User: How does a small helical binder grip a surface where greasy side chains lie among charged ones? The target is the protein component of ribonuclease P from Cloacimonadota bacterium, and the binder is an 87-residue minibinder.

Target sequence: MARFITRHHEYRSLFPCEFYLRSEHFLAAVTSSDAEFSLGITIGKNIGKAHQRNKLKRRIKAFMRSNEQLLPDGFKLNLIARVGAAQLSWPSLCEQLHQIIQSLKDRSLK

Starting binder: SMEETRKAVLKHLRKMLKFAKKELKKYKSEPEPNPEVIRLIKKIIRLIKGAIKLIKKAKSEEEILEDFGDFQVQVHDTEEAIKKAQQ

Backbone model:
């Protein structure tokens, strides 16, 4: 079961990261772990106004909860928004998050 | 705490700076140095130094982590440009 990283101590465990995955509007910094999938979400002020950033964060969390079965255990992922992410339609956001998850799954099967 | 997070991030950035400077010397010493690769490594060094300055001045743990995340995006993009310049 996925666990969201909301405490700053856990964010520190995500760097240095082991590798990156990317989409047009996200960079995912990935570290392996012995635990269930863990997600951190980083949305800088350059991404948008506070309400836009909060909405993006809520949409990412909703996607991940609805797709928990796709999330491979043994990874900590810090998802970092790139400029433009707050303006994505729901379908486009989902497509990019699926792309990152699929890339992660491809690594975990080896 | 904010100060523990600041120290950890700065320690990591200083390690990255040492590595980037070593890489710059390596690429400058090649028989046919690639000037675009050298320029991009110098950009990485500037990005690291800028991130160190921002994180020293950050006023919250959230600001530290956000500034570091933006730095990660910029360095990753520059590293991808280096890979393309070597093709």
């Amino acid at each position: 079961m996925a666990r969201f990283i909301t405490r700053h101590h856990e964010y520190r465990s995500l760097f240095p990261c082991e590798f990156y995955l990317r989409s047009e509007h996200f960079l995912a910094a990935v570290t392996s772990s012995d635990a269930e999938f863990s997600l951190g979400i980083t949305i800088g002020k350059n991404i948008g106004k506070a309400h836009q950033r909060n909405k993006l964060k809520r949409r990412i969390k909703a996607f991940m909860r609805s797709n928990e079965q796709l999330l491979p255990d043994g990874f900590k992922l810090n998802l970092i928004a790139r400029v433009g992410a707050a303006q994505l339609s729901w379908p486009s956001l989902c497509e990019q998050l699926h792309q990152i998850i699929q890339s992660l799954k491809d690594r975990s099967l080896k | 705490s904010m100060e523990e997070t600041r120290k950890a991030v700065l320690k990591h950035l200083r390690k990255m700076l040492k590595f980037a400077k070593k890489e710059l010397k390596k690429y400058k010493s090649e028989p046919e140095p690639n000037p675009e690769v050298i320029r991009l490594i110098k950009k990485i060094i500037r990005l690291i130094k800028g991130a160190i300055k921002l994180i020293k001045k950050a006023k919250s743990e959230e600001e530290i982590l956000e500034d570091f995340g933006d730095f990660q995006v910029q360095v990753h993009d520059t590293e991808e440009a280096i890979k393309k310049a070597q093709q």

Expert: It has to cover nonpolar groups without depriving nearby polar ones of water or a bonding partner. The starting design approaches with its first and third helices. All structures and changes in binding here come from prediction, and none is a laboratory measurement. Each round mutates the incumbent, the best design so far.

User: Round 1 is Glu62→Val/Glu66→Asn/Phe68→Tyr, all on helix 3. Glu62 grazes the target's His8, Glu66 lies against its Gly44, and Phe68 rests on its Phe15. What happens?

Expert: Computed binding goes down sharply, and the variant has no reliable placement on the target. Removing two negative charges or adding a hydroxyl beside a nonpolar ring could be costly, but these effects cannot be separated.

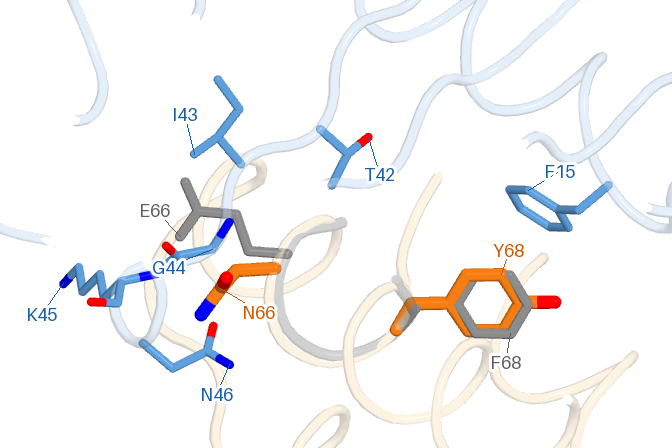
Glu66→Asn/Phe68→Tyr laid onto the earlier pose near the target's Phe15 and Gly44, with old side chains gray, new ones orange and target residues blue. In every panel, a dashed line is a polar contact in that particular model; the description keeps to bonds found in a majority of the models.

User: Round 2 is Ser1→Gln/Asp77→Glu. Ser1 brushes the target's His9 and Arg12, while Asp77 on helix 3 forms a salt bridge with its Arg82.

Expert: Again computed binding goes far down, with no dependable pose. Glutamate keeps the charge but reaches farther, which may spoil the bridge's geometry, though Gln1 could also be responsible.

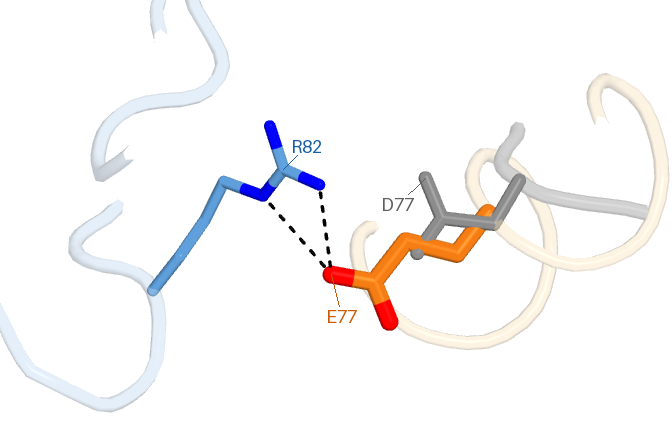
Asp77→Glu beside the target's Arg82.

User: Round 3 is Gln72→Leu alone. This helix 3 glutamine hydrogen-bonds to the target's Tyr20 and leans on its Ile80.

Expert: That is enough to send computed binding steeply down and leave the pose uncertain. Leucine offers nonpolar surface but cannot hydrogen-bond through its side chain, so the amide's link to the target's Tyr20 probably matters. The starting design stays the incumbent.

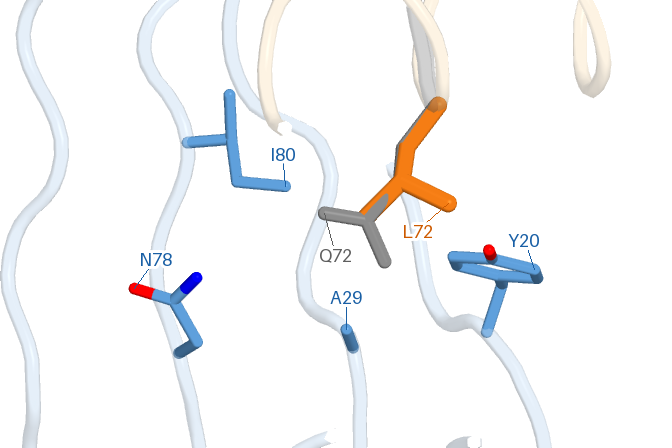
Gln72→Leu laid onto the earlier pose near the target's Tyr20 and Ile80.

User: Round 4 is Val9→Ile/His12→Trp/Leu65→Tyr. On helix 1, Val9 touches the target's Phe15, and His12 its Phe15 and Pro16. On helix 3, Leu65 meets its Tyr11.

Expert: Computed binding holds about level, so the incumbent stays. The binder shifts: Trp12 covers the target's Leu14 and Phe15, Ile9 has no lasting contact, and Tyr65 only skims its Thr42. Glu63 gains a salt bridge to the target's Lys45, while hydrogen bonds to its His8 and Arg12 disappear. Gains and losses seem to cancel.

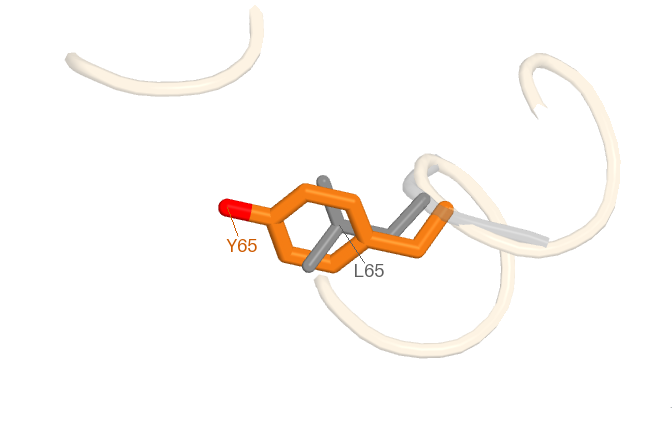
Leu65→Tyr, with the old binder laid onto the new pose and no target residue close enough to draw.

User: Round 5 is Phe19→Thr/Val73→Ile. Phe19 on helix 1 makes no consistent contact. Val73 on helix 3 sits against the target's Leu27, Ile80 and Arg82.

Expert: Computed binding goes up, and both mutations enter the incumbent. Ile73 keeps the same partners, Thr19 stays off the target, and Glu80 now touches the target's Arg22. Isoleucine's extra carbon may fill that largely nonpolar patch better, although neither mutation is tested alone.

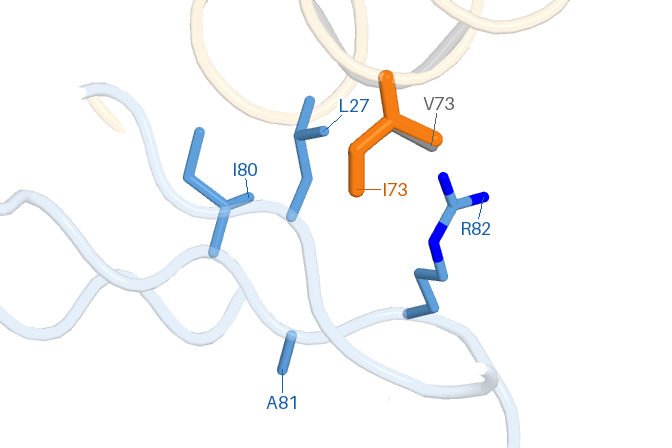
Val73→Ile among the target's Leu27, Ile80 and Arg82.

User: What about round 6, Lys26→Tyr? This helix 1 lysine has no regular partner on the target.

Expert: Computed binding goes down. Tyr26 finds no partner either, and Glu80 loses touch with the target's Arg22. The contacts at position 26 don't explain the decline.

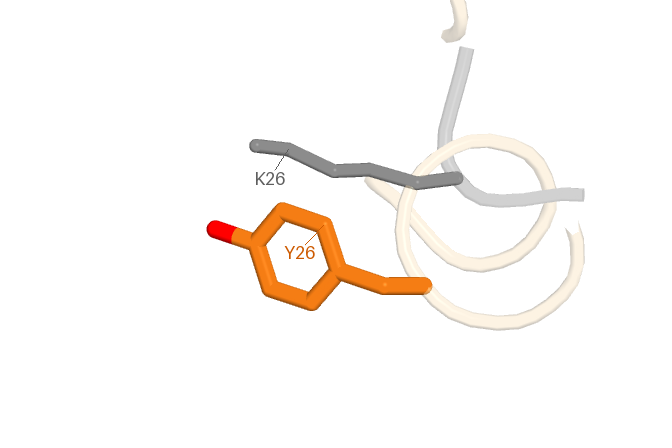
Lys26→Tyr, with no target residue near enough to draw.

User: Round 7 is Met16→Ala/Glu23→Leu/His76→Tyr. The first two, on helix 1, have no stable target contact. His76 on helix 3 lies against the target's Tyr20 and Leu27 and hydrogen-bonds to its Arg22.

Expert: Up goes computed binding, and all three are carried forward. Tyr76 retains those interactions and also rests along the target's Arg22, while Ala16 and Leu23 stay clear. Contacts from Leu65 to the target's His8 and Glu80 to its Arg22 lapse. The larger ring plausibly suits these aromatic, aliphatic and cationic neighbors, but the credit belongs to the set.

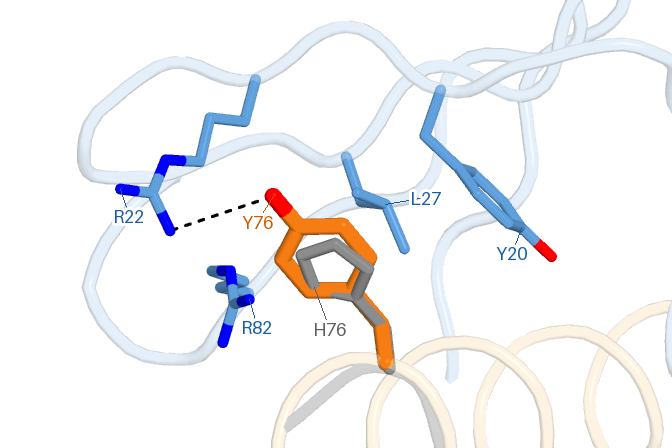
His76→Tyr near the target's Tyr20, Arg22 and Leu27, with the old binder laid onto the new pose.

User: Round 8 is Glu66→Gln/Gln72→Tyr. Glu66 still touches the target's Gly44, and Gln72 its Tyr20 and Ile80.

Expert: Computed binding goes down a long way. The pose moves, leaving Gln66 only glancing contact with the target's Thr42, Ile43 and Lys45. Tyr72 touches its Phe15, Tyr20 and Ile80, but the hydrogen bond is gone. That fits the leucine result in round 3, though losing Glu66's charge may contribute.

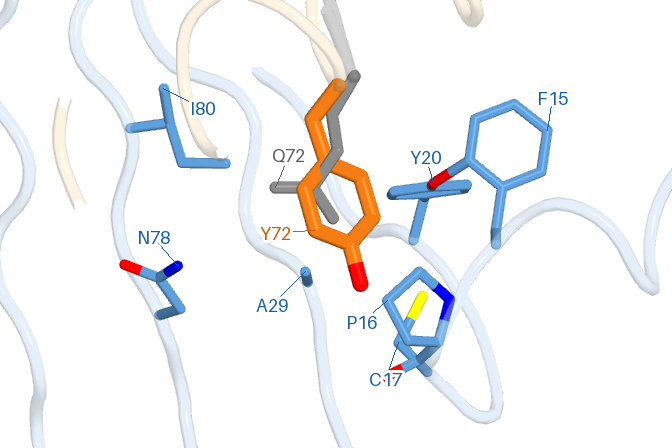
Gln72→Tyr near the target's Phe15, Tyr20 and Ile80.

User: Round 9 is Glu66→Trp/Ile82→Glu. Glu66 is beside the target's Gly44, and Ile82 on helix 3 has no persistent contact.

Expert: The pair takes computed binding far down, and no trustworthy pose emerges. Like asparagine and glutamine, tryptophan removes an acid near the target's basic Lys45. Glu66 has changed only alongside other mutations, however, and Glu82 could be unsettling the binder's own packing.

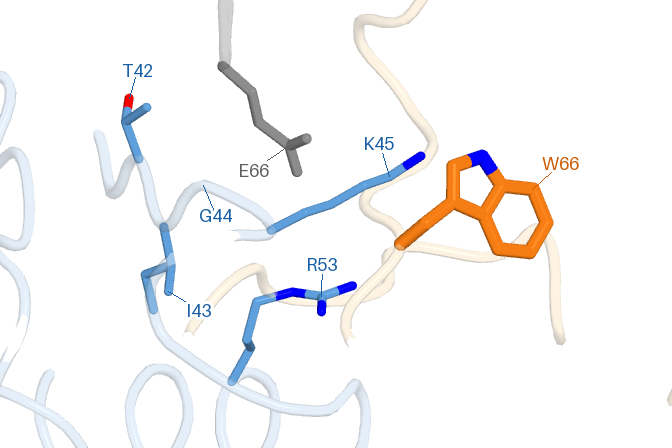
Glu66→Trp laid onto the earlier pose near the target's Gly44, Lys45 and Arg53.

User: Round 10 is Lys15→Arg, at a helix 1 position with no sustained target contact.

Expert: Computed binding is essentially unchanged, and the lysine stays. Arg15 doesn't engage the target either, although Tyr27 picks up the target's Phe4. Trading one long cation for another here appears to matter little.

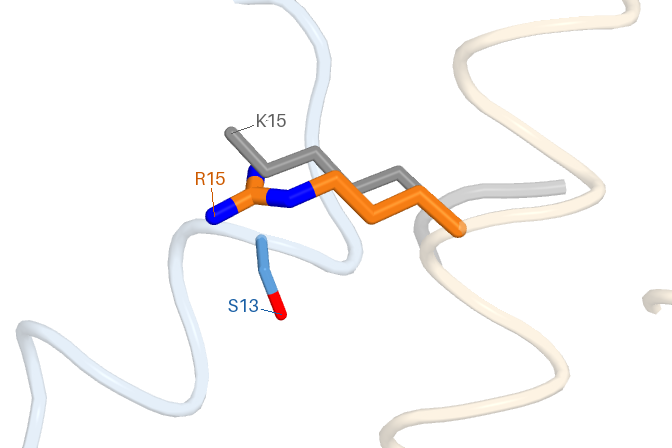
Lys15→Arg near the target's Ser13.

User: Round 11 is Glu4→Ser/His12→Phe, both on helix 1. By now Glu4 has lost its initial salt bridge to the target's Arg12, and His12 touches only the target's Pro16.

Expert: Computed binding goes up, making this the incumbent. The binder repositions, with Phe12 spanning the target's Leu14, Phe15 and Pro16 and Ser4 making no firm contact. Thr19 hydrogen-bonds to the target's Ser13, Tyr27 reaches its Phe4, and Gln72 meets its Pro16. A nonpolar ring probably suits this greasy stretch, though Ser4 may help and tryptophan brought no net gain in round 4's combination.

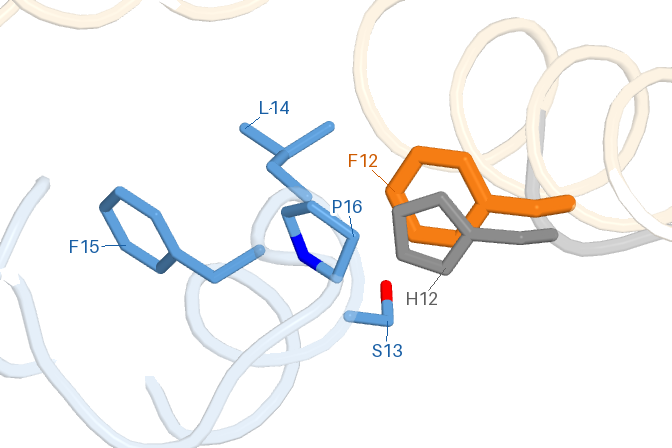
His12→Phe beside the target's Leu14, Phe15 and Pro16.

User: Round 12 is Leu65→Met/Tyr76→His. Leu65 now just grazes the target's Thr42, while Tyr76 engages its Tyr20, Arg22 and Leu27.

Expert: Computed binding goes down heavily. Met65 reaches the target's Tyr11 and Phe15, and His76 keeps the hydrogen bond to its Arg22 but no longer lies along it. As the pose shifts, Thr5 and Val9 regain their starting contacts, Phe12 leaves the target's Leu14 and Phe15, and Thr19 loses its hydrogen bond. Either mutation could be driving helix 1 toward its earlier placement.

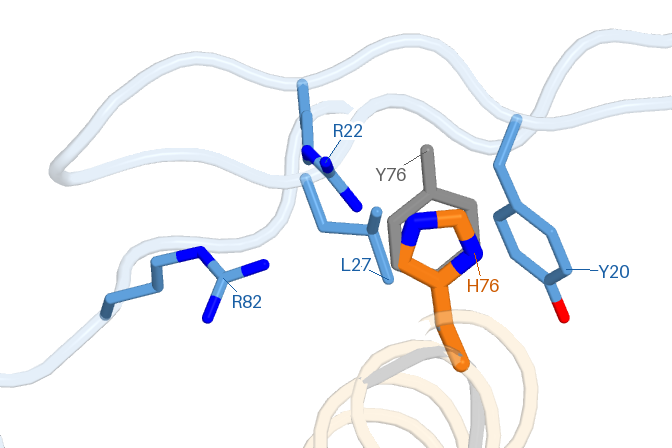
Tyr76→His near the target's Tyr20, Arg22 and Leu27, with the old binder laid onto the new pose.

User: Round 13 is Ile73→Val/Tyr76→Asn. Ile73 touches the target's Leu27, Ile80 and Arg82, next to Tyr76's contacts with its Tyr20, Arg22 and Leu27.

Expert: The result is that computed binding goes down. Val73 keeps the same partners. Asn76 hydrogen-bonds to the target's Arg22 and touches its Leu27, but misses its Tyr20. The binder moves, and Phe12 and Thr19 suffer the same losses as in round 12. Smaller side chains may support the incumbent's pose less well.

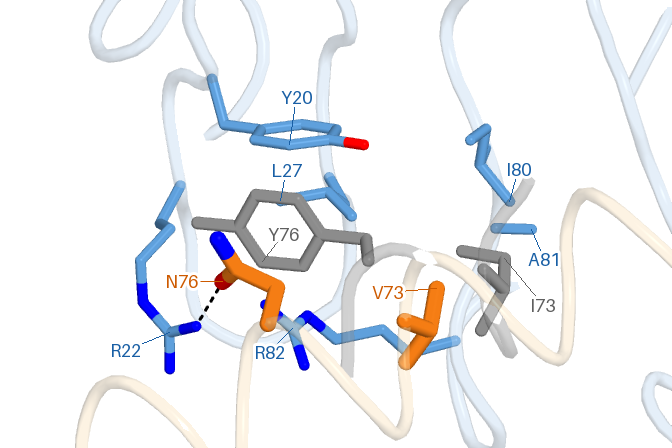
Ile73→Val/Tyr76→Asn near the target's Tyr20, Arg22, Leu27 and Ile80.

User: Round 14 is Glu79→Leu. This helix 3 glutamate lies against the target's Phe15.

Expert: With this one mutation computed binding goes up, and Leu79 joins the incumbent. It nestles among the target's Tyr11, Leu14 and Phe15, while Ile82 gains its Ile5. Those neighbors offer a carboxylate little compensation for lost water, so leucine is likely the better chemical match.

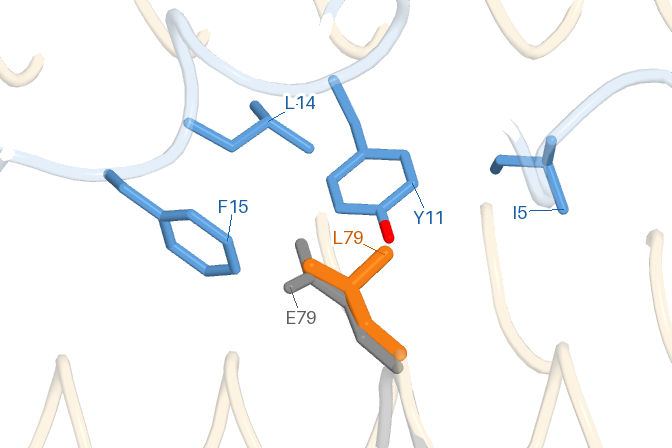
Glu79→Leu among the target's Ile5, Tyr11, Leu14 and Phe15.

User: Round 15 is Tyr27→Leu/Ile73→Thr. Tyr27 on helix 1 rests on the target's Phe4, and Ile73 on its Leu27, Ile80 and Arg82.

Expert: Computed binding goes down. The binder's Leu27 meets the target's Arg7 instead, and Thr73 loses the target's Ile80. Thr19's hydrogen bond vanishes, Ile82 trades the target's Ile5 for its Tyr11, and Ile44 reaches its Leu14. Losing an aromatic pairing and putting a hydroxyl in a greasy patch are both plausible costs.

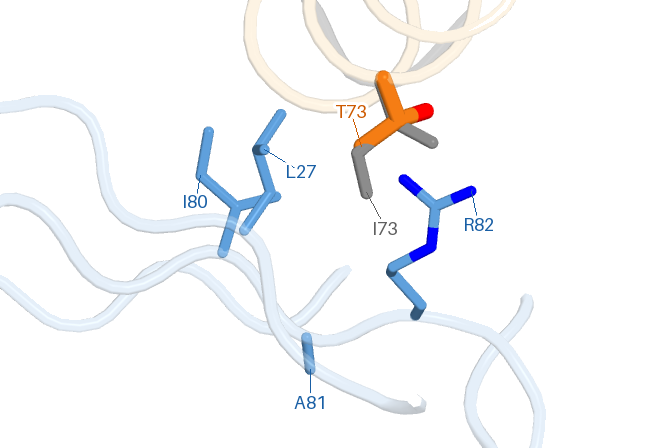
Ile73→Thr near the target's Leu27, Ile80 and Arg82.

User: Round 16 is Tyr76→Asn by itself, replacing the ring that contacts the target's Tyr20, Arg22 and Leu27.

Expert: Down goes computed binding. Asn76 touches only the target's Leu27, and Leu79 slips off its Leu14, though Lys15 gains its Ser13. This isolates tyrosine's advantage over asparagine. Broad coverage probably matters, since the variants in rounds 12 and 13 kept the hydrogen bond and still declined.

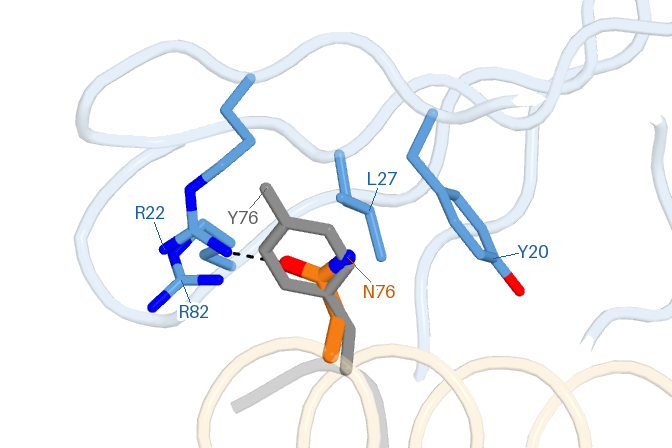
Tyr76→Asn near the target's Tyr20, Arg22 and Leu27.

User: Round 17 is Glu30→Tyr, in the loop after helix 1, where the glutamate lightly brushes the target's Phe4.

Expert: Computed binding stays about where it is, and the mutation is not kept. Tyr30 only skims the target's Arg3 and Phe4. Val37, Ile82 and Gln86 now touch that phenylalanine while Lys26 lets go, apparently a reshuffle with no net benefit.

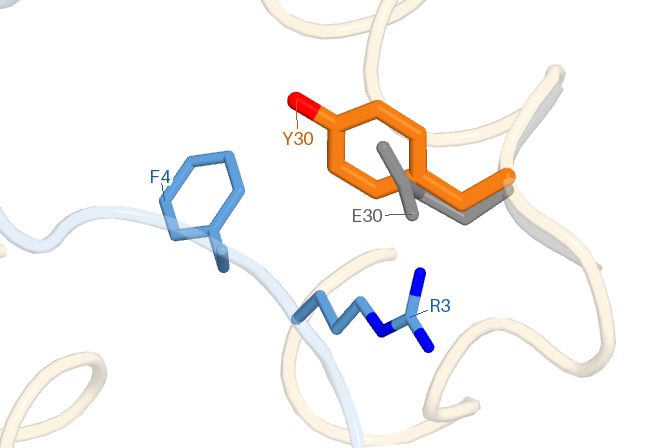
Glu30→Tyr near the target's Arg3 and Phe4.

User: Which design comes out best overall?

Expert: The round 14 design, carrying Glu4→Ser/His12→Phe/Met16→Ala/Phe19→Thr/Glu23→Leu/Val73→Ile/His76→Tyr/Glu79→Leu. Its computed binding is far above the start's, and its interface is predicted with confidence.

Final binder: SMESTRKAVLKFLRKALKTAKKLLKKYKSEPEPNPEVIRLIKKIIRLIKGAIKLIKKAKSEEEILEDFGDFQIQVYDTLEAIKKAQQ

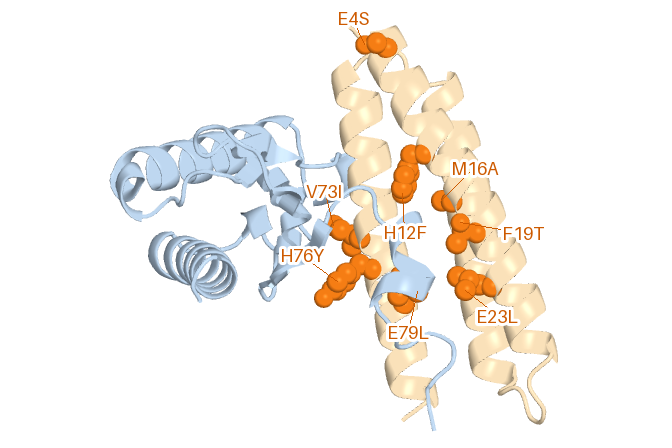
The final complex, with the target pale blue, the binder pale orange and side chains that differ from the start as orange spheres.

User: So what does this target want from a binder?

Expert: The predictions favor nonpolar coverage with well-placed polar partners, chiefly from helix 3. Single mutations give the clearest evidence: an amide, Gln72, to hydrogen-bond with the target's Tyr20; a broad ring, Tyr76, across its Tyr20, Arg22 and Leu27; and an aliphatic Leu79 against its Tyr11, Leu14 and Phe15.

Combined mutations suggest Phe12 over the target's Leu14, Phe15 and Pro16, Ile73 against its Leu27 and Ile80, and acids at binder positions 66 and 77, near its Gly44 and Arg82 respectively. In the final model, Thr19 also hydrogen-bonds to the target's Ser13, Glu80 forms a salt bridge with its Arg22, and Leu23, Lys26 and Tyr27 gather around its Phe4.

On the binder, the predictions argue against leucine at 72, a small side chain at 76, an acid at 79 and, less certainly, a polar residue at 73. Adding tyrosine at the fringe, at 26 or 30, brings no computed gain.